Student: The target is the archaeal ribonuclease VapC: MAIFIDTGLFLALYNAEDAHHQRSKELFKDALTGSLGRIYTSDYVIDEAITIIMVRTKQHNLAAELGKYLIESPRITKLTVDGDVFTEAWRIFQSLNDKFLSFTDCTSLALLEKHRLNQIMSFDHGFDGLTKRIA

The starting minibinder is: SEAKERQARLIREYLEAVDRAAIELDRRLEELDLSPEERRRLREEYQRIFDILLEPMDEVARQ

Here is the predicted structure of the unmutated complex.
Amino acid sequence: MAIFIDTGLFLALYNAEDAHHQRSKELFKDALTGSLGRIYTSDYVIDEAITIIMVRTKQHNLAAELGKYLIESPRITKLTVDGDVFTEAWRIFQSLNDKFLSFTDCTSLALLEKHRLNQIMSFDHGFDGLTKRIA
Amino acid sequence: SEAKERQARLIREYLEAVDRAAIELDRRLEELDLSPEERRRLREEYQRIFDILLEPMDEVARQ
């Protein structure tokens, strides 16, 4: 059993004014008990989280502190979007013309397939029908 | 500002404290010969610890 955590979860966790803040805390605490198995994310998710915090708040220090936590946390396994994952994500992105999934979301789907993970912790309904979504 | 920098560091420190508690929970669940009921109680105990450790985060994470 394992859980892949999406960008939106981390953004909601980091911002008390986010509509999903309280729910993200509940979900993250559930993951931390080990009840959902090992916790995964990806280098592309971390990149997206740091970038969005930087752009939204214009505070380099906030983005850097979030990044430091995500990169260094021993509880979160960071998967790499390598060349084969990137190529598969591009194929997925082209094929999902009726979804509003970002390219990062498509890299997450490719990583789920490559690593045989079957669920994502995400507030993005675009994952519905593609993988099990925990929200 | 210095206040904003401190707030950002505190958020990371609260999350790191929760990580340390979660690692200890993992270790205890793996190393102890616990019944299913004892494992459930241990996870519930750590859930309360996580609640306490993250409680201050709401105020500090205000944007």

Tutor: Every structure and effect on binding discussed here comes from computation, not experiment.

Student: Were the binder to carry leucine 29 to phenylalanine, how would it fare against the starting design?

Tutor: Likely on par, by prediction, so the start remains the running best. In the binder's first helix, either side chain only grazes the target's Thr33, and the ring finds no new partner.

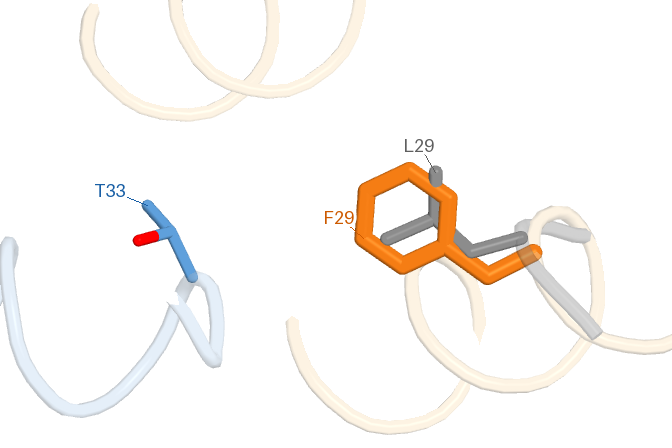
Leucine 29 to phenylalanine, with the old side chain gray, the new one orange and the target's Thr33 blue. Here and below, any dashes link polar atoms that lie close in one sampled model; some don't hold up in repeat predictions, and the text doesn't count them.

Student: Is arginine 12 to tyrosine enhancing, neutral or detrimental for predicted affinity?

Tutor: Neutral, as modelled, and it isn't kept. Both first-helix residues lie against the target's Glu65, Lys68 and Tyr69. Tyrosine trades a salt bridge with target Glu65 for a hydrogen bond to target Glu72, perhaps an even exchange.

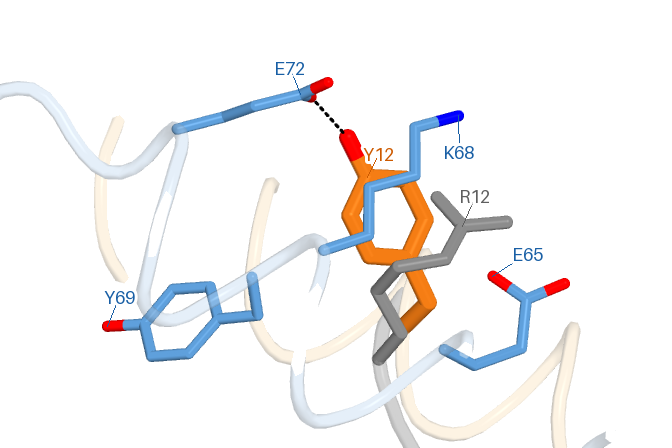
Arginine 12 to tyrosine beside the target's Glu65, Lys68, Tyr69 and Glu72.

Student: Is the isoleucine 23 to glutamate variant worth synthesizing, going by its predicted binding?

Tutor: No, it is predicted to bind worse. Isoleucine, in the first helix, rests on the target's loop residues Pro74 and Arg75. Glutamate loses the proline and forms no salt bridge with the arginine, suggesting that nonpolar packing counts here.

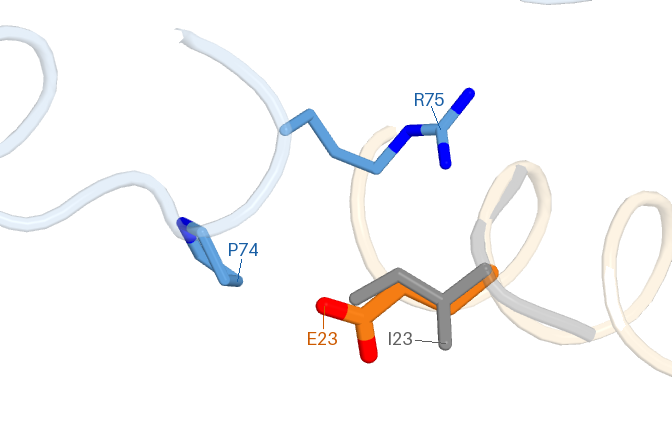
Isoleucine 23 to glutamate beside the target's Pro74 and Arg75.

Student: Does isoleucine 11 to glutamate strengthen or weaken the complex?

Tutor: It is predicted to weaken it greatly. This first-helix isoleucine sits against the target's Tyr14, which glutamate hardly reaches, and binder Ala61 loses its backbone hydrogen bond to target Ala16. A charge in these nonpolar surroundings may be costly.

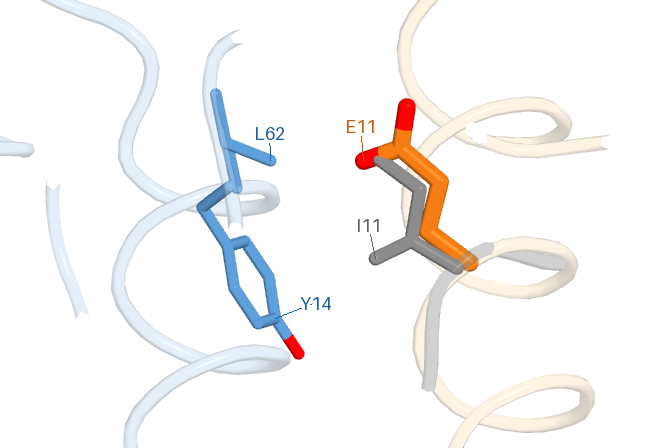
Isoleucine 11 to glutamate near the target's Tyr14 and Leu62.

Student: How would glutamine 47 to glycine fare against the running best?

Tutor: It is expected to do better, and it becomes the running best. Glutamine, in the second helix, hydrogen-bonds to the target's Asp30 and leans on its Thr33, whereas glycine only brushes the surface. Elsewhere, binder Met57 and Val60 gain contact with target Tyr14, and Met57 adds a backbone hydrogen bond to target His21, so the helix may settle differently. Binder Ile11 loses its packing here too, which suggests that charge is the larger problem for glutamate 11.

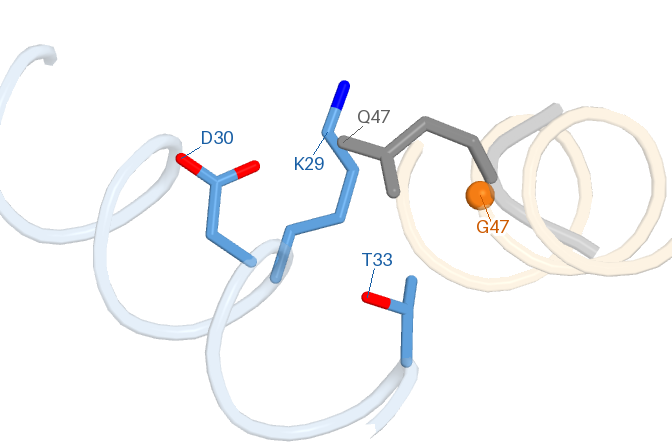
Glutamine 47 to glycine beside the target's Lys29, Asp30 and Thr33.

Student: How would you classify glutamate 59 to alanine?

Tutor: Detrimental in the prediction, so glutamate stays. This second-helix residue gives up only a faint contact with the target's Ala16. However, binder Met57, Val60 and Arg62 lose contacts with target His21, Asn15 and Ala16, so the cost may be indirect.

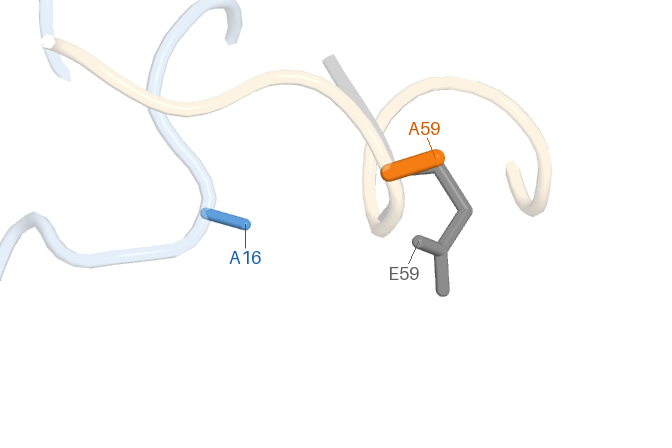
Glutamate 59 to alanine near the target's Ala16.

Student: Is arginine 39 to alanine worth making if my goal is higher predicted affinity?

Tutor: Probably not; predicted binding looks unchanged, and the running best stands. Neither residue makes lasting contact with the target from this second-helix position.

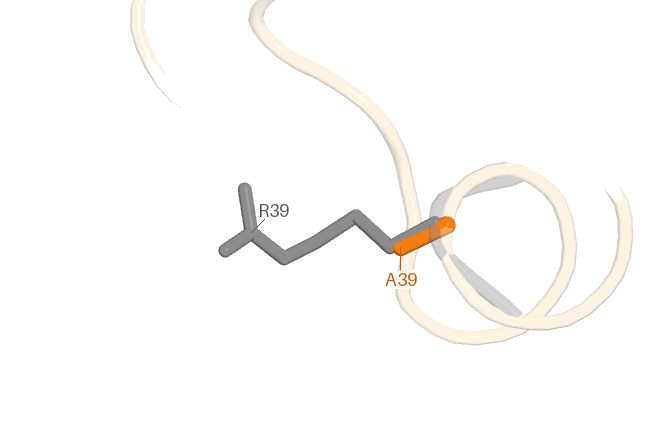
Arginine 39 to alanine, with no target residue close enough to draw.

Student: Do glutamate 5 to arginine, arginine 28 to leucine and methionine 57 to lysine together strengthen or weaken the complex?

Tutor: They weaken the modelled complex greatly. In the first helix, position 5 still touches the target's Asn61, and position 28 stays out of contact. In the second, lysine loses methionine's contacts with target Leu13, Tyr14 and His21. That may contribute, but no swap is tested alone.

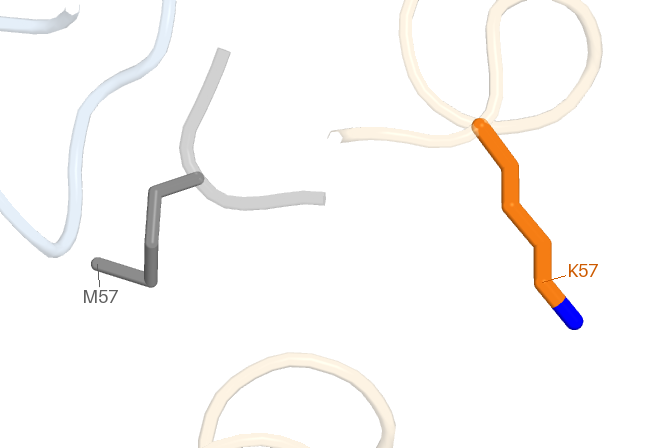
Methionine 57 to lysine, with the old binder laid onto the new pose and no target residue close enough to draw.

Student: Were the binder to carry isoleucine 23 to tyrosine, how would it fare?

Tutor: Likely worse, as modelled, so isoleucine stays. Tyrosine loses the target's Pro74 and only skims its Arg75. Taken with the glutamate variant, this suggests that the loop suits a compact nonpolar partner.

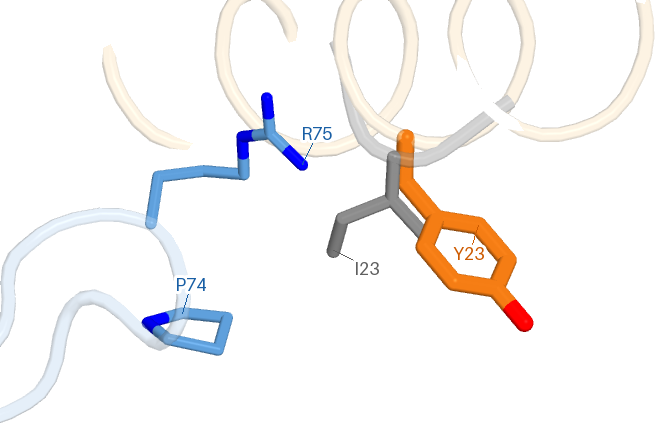
Isoleucine 23 to tyrosine beside the target's Pro74 and Arg75.

Student: How would you classify arginine 20 to alanine, proline 56 to lysine and methionine 57 to lysine together?

Tutor: Enhancing, by prediction, and all three join the running best. Positions 20 and 56, in the first and second helices, have no stable target contact before or after. Lys57 replaces methionine's contacts with a hydrogen bond to the backbone of target Leu13. Binder Leu54 now meets target Lys25, binder Glu55 forms a salt bridge with it, and binder Asp58 rests against target His21. Removing proline may make the helix more regular, but the credit belongs to the combination.

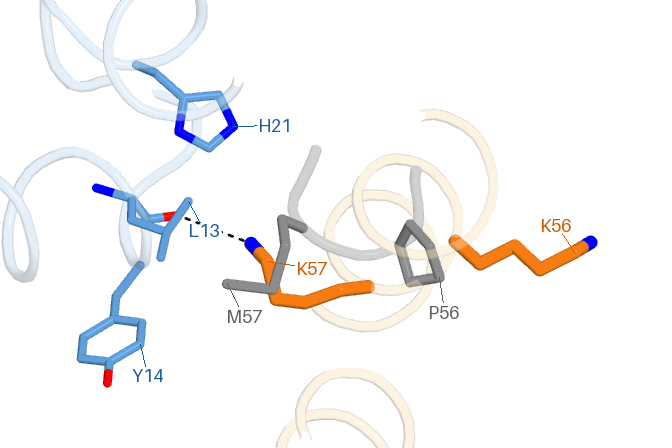
Methionine 57 to lysine and proline 56 to lysine near the target's Leu13, Tyr14 and His21.

Student: Is a variant with alanine 8 to methionine, leucine 15 to isoleucine and aspartate 26 to proline worth synthesizing?

Tutor: No, it is expected to bind far worse. Each first-helix swap loses a target partner: position 8 loses Glu65, position 15 loses Tyr14, and position 26 loses its salt bridge with Arg75. Proline also tends to disrupt helices, though the effects can't be separated.

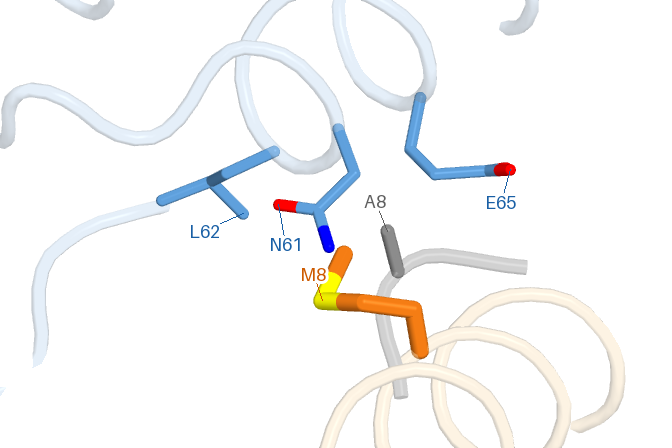
Alanine 8 to methionine beside the target's Asn61, Leu62 and Glu65.

Student: Does leucine 15 to lysine strengthen or weaken the complex?

Tutor: It weakens it sharply in the prediction. Leucine lies against the target's Tyr14 and Tyr69. The lysine variant can't be placed reliably, so its contacts are unknown, but burying a charge there is a plausible cause.

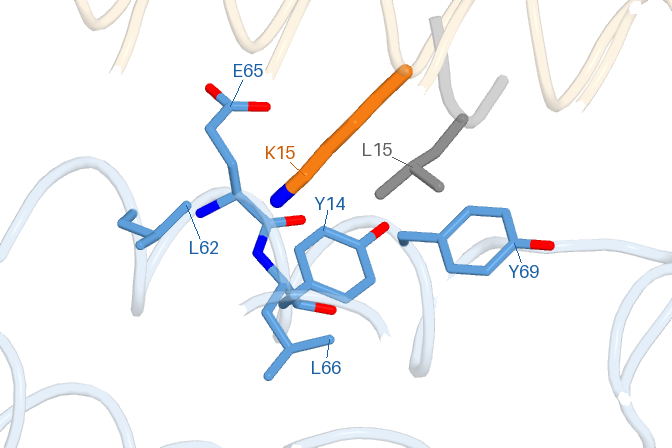
Leucine 15 to lysine with the target's Tyr14, Leu62, Glu65, Leu66 and Tyr69.

Student: How would lysine 4 to leucine, glutamate 5 to tryptophan and lysine 57 to methionine fare together?

Tutor: They are expected to do worse than the running best. Early in the first helix, positions 4 and 5 keep the target's Asn61, and tryptophan also reaches its Glu65. Methionine loses the hydrogen bond to target Leu13, a possible cost that this variant doesn't isolate.

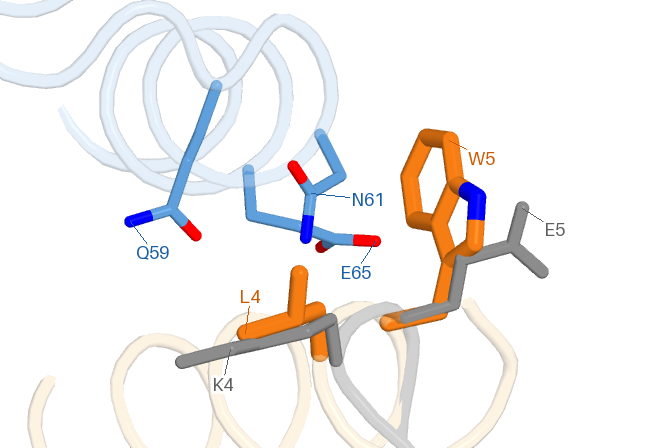
Glutamate 5 to tryptophan and lysine 4 to leucine near the target's Gln59, Asn61 and Glu65.

Student: Is phenylalanine 50 to histidine enhancing, neutral or detrimental?

Tutor: Strongly detrimental, as modelled. From the second helix, phenylalanine covers the target's Lys29, Leu32 and Thr33. Histidine keeps the first two, but its polar ring may suit this patch poorly.

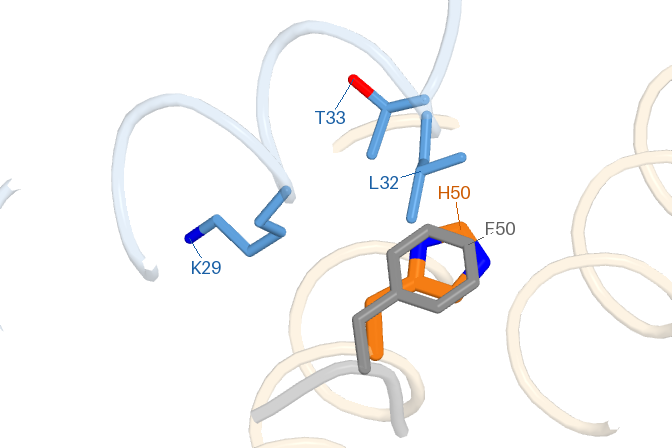
Phenylalanine 50 to histidine beside the target's Lys29, Leu32 and Thr33.

Student: Is phenylalanine 50 to isoleucine worth making?

Tutor: Yes, it is predicted to bind better and becomes the running best. Of those three target residues, isoleucine keeps only Lys29, so the contacts don't explain the gain. Compared with histidine, it suggests that being nonpolar matters more than having a ring.

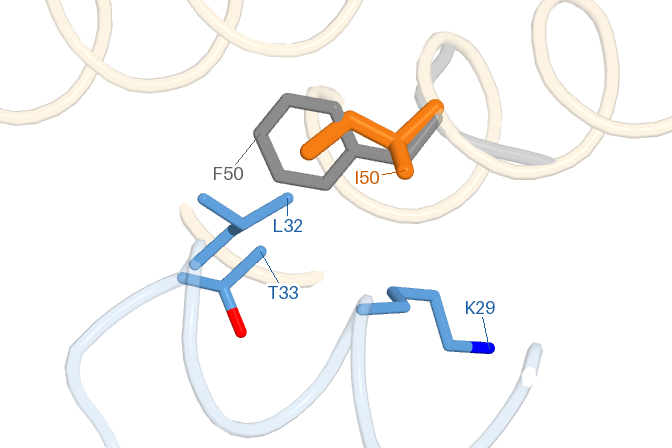
Phenylalanine 50 to isoleucine beside the target's Lys29, Leu32 and Thr33.

Student: Do alanine 8 to valine, valine 18 to leucine and lysine 57 to arginine strengthen or weaken the complex?

Tutor: They are predicted to weaken it and aren't kept. Positions 8 and 57 retain their partners, and position 18, in the first helix, still only grazes the target. But binder Lys4 and Glu5 lose target Asn61, and binder Arg9 loses target Glu65. The same losses accompany methionine 8, so bulk there may lift the helix, though both variants carry other swaps.

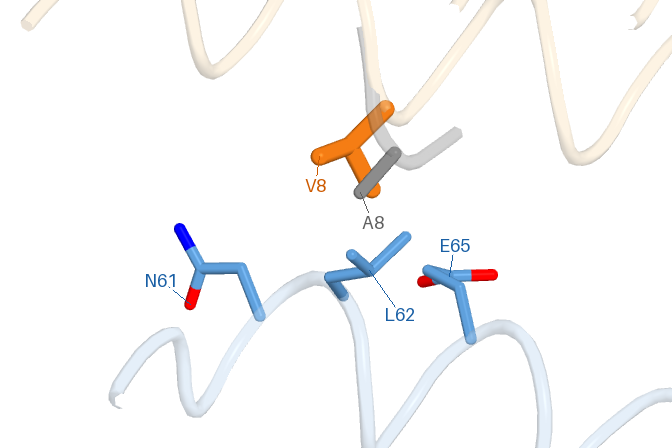
Alanine 8 to valine beside the target's Asn61, Leu62 and Glu65.

Student: Were the binder to carry leucine 25 to tyrosine, arginine 43 to histidine and aspartate 58 to leucine, how would it fare?

Tutor: Likely far worse, by prediction. Position 25 in the first helix and position 43 in the second both still reach the target's Thr33. Leucine 58, in the second helix, loses aspartate's hydrogen bond to target His21 and salt bridge with target Lys25, making it a suspect without singling it out.

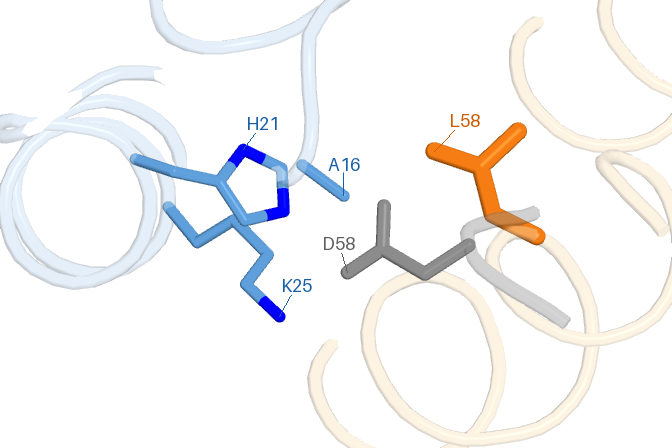
Aspartate 58 to leucine near the target's Ala16, His21 and Lys25.

Student: How would you classify glutamate 5 to aspartate?

Tutor: Neutral in the prediction, so glutamate stays. The shorter acid hydrogen-bonds to the target's Asn61 instead of resting against it.

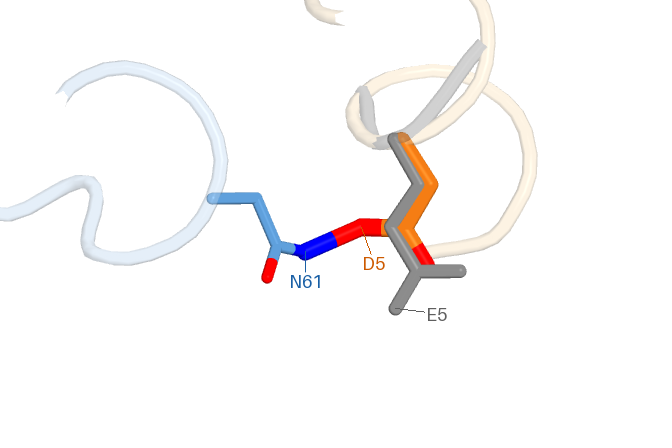
Glutamate 5 to aspartate beside the target's Asn61.

Student: Which design is best overall?

Tutor: The one carrying arginine 20 to alanine, glutamine 47 to glycine, phenylalanine 50 to isoleucine, proline 56 to lysine and methionine 57 to lysine. It is predicted to bind far better than the start, with a confidently modelled interface.

Its sequence is: SEAKERQARLIREYLEAVDAAAIELDRRLEELDLSPEERRRLREEYGRIIDILLEKKDEVARQ

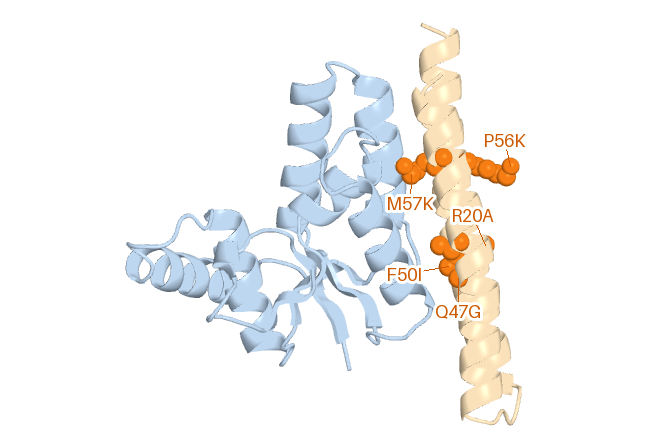
The final complex, with the target pale blue, the binder pale orange and side chains that differ from the start as orange spheres.

Student: What does this target want from a binder?

Tutor: On the first helix, the predictions favor nonpolar residues: Ile11, Leu15 against the target's Tyr14 and Tyr69, and Ile23 against its Pro74 and Arg75. A small residue probably suits position 8. Binder Asp19, never varied, hydrogen-bonds to target Tyr69 and Ser73, while binder Asp26 pairs with target Arg75.

On the second helix, they favor glycine at 47, isoleucine at 50, and lysines at 56 and 57 as a set with first-helix Ala20. Acids at binder positions 51, 55 and 58 complement the target's Lys29 and Lys25.

They argue against glutamate at 11 or 23, lysine at 15, tyrosine at 23, histidine at 50 and alanine at 59. Less certainly, since the evidence comes from combined swaps, they also discourage replacing the aspartates at 26 and 58.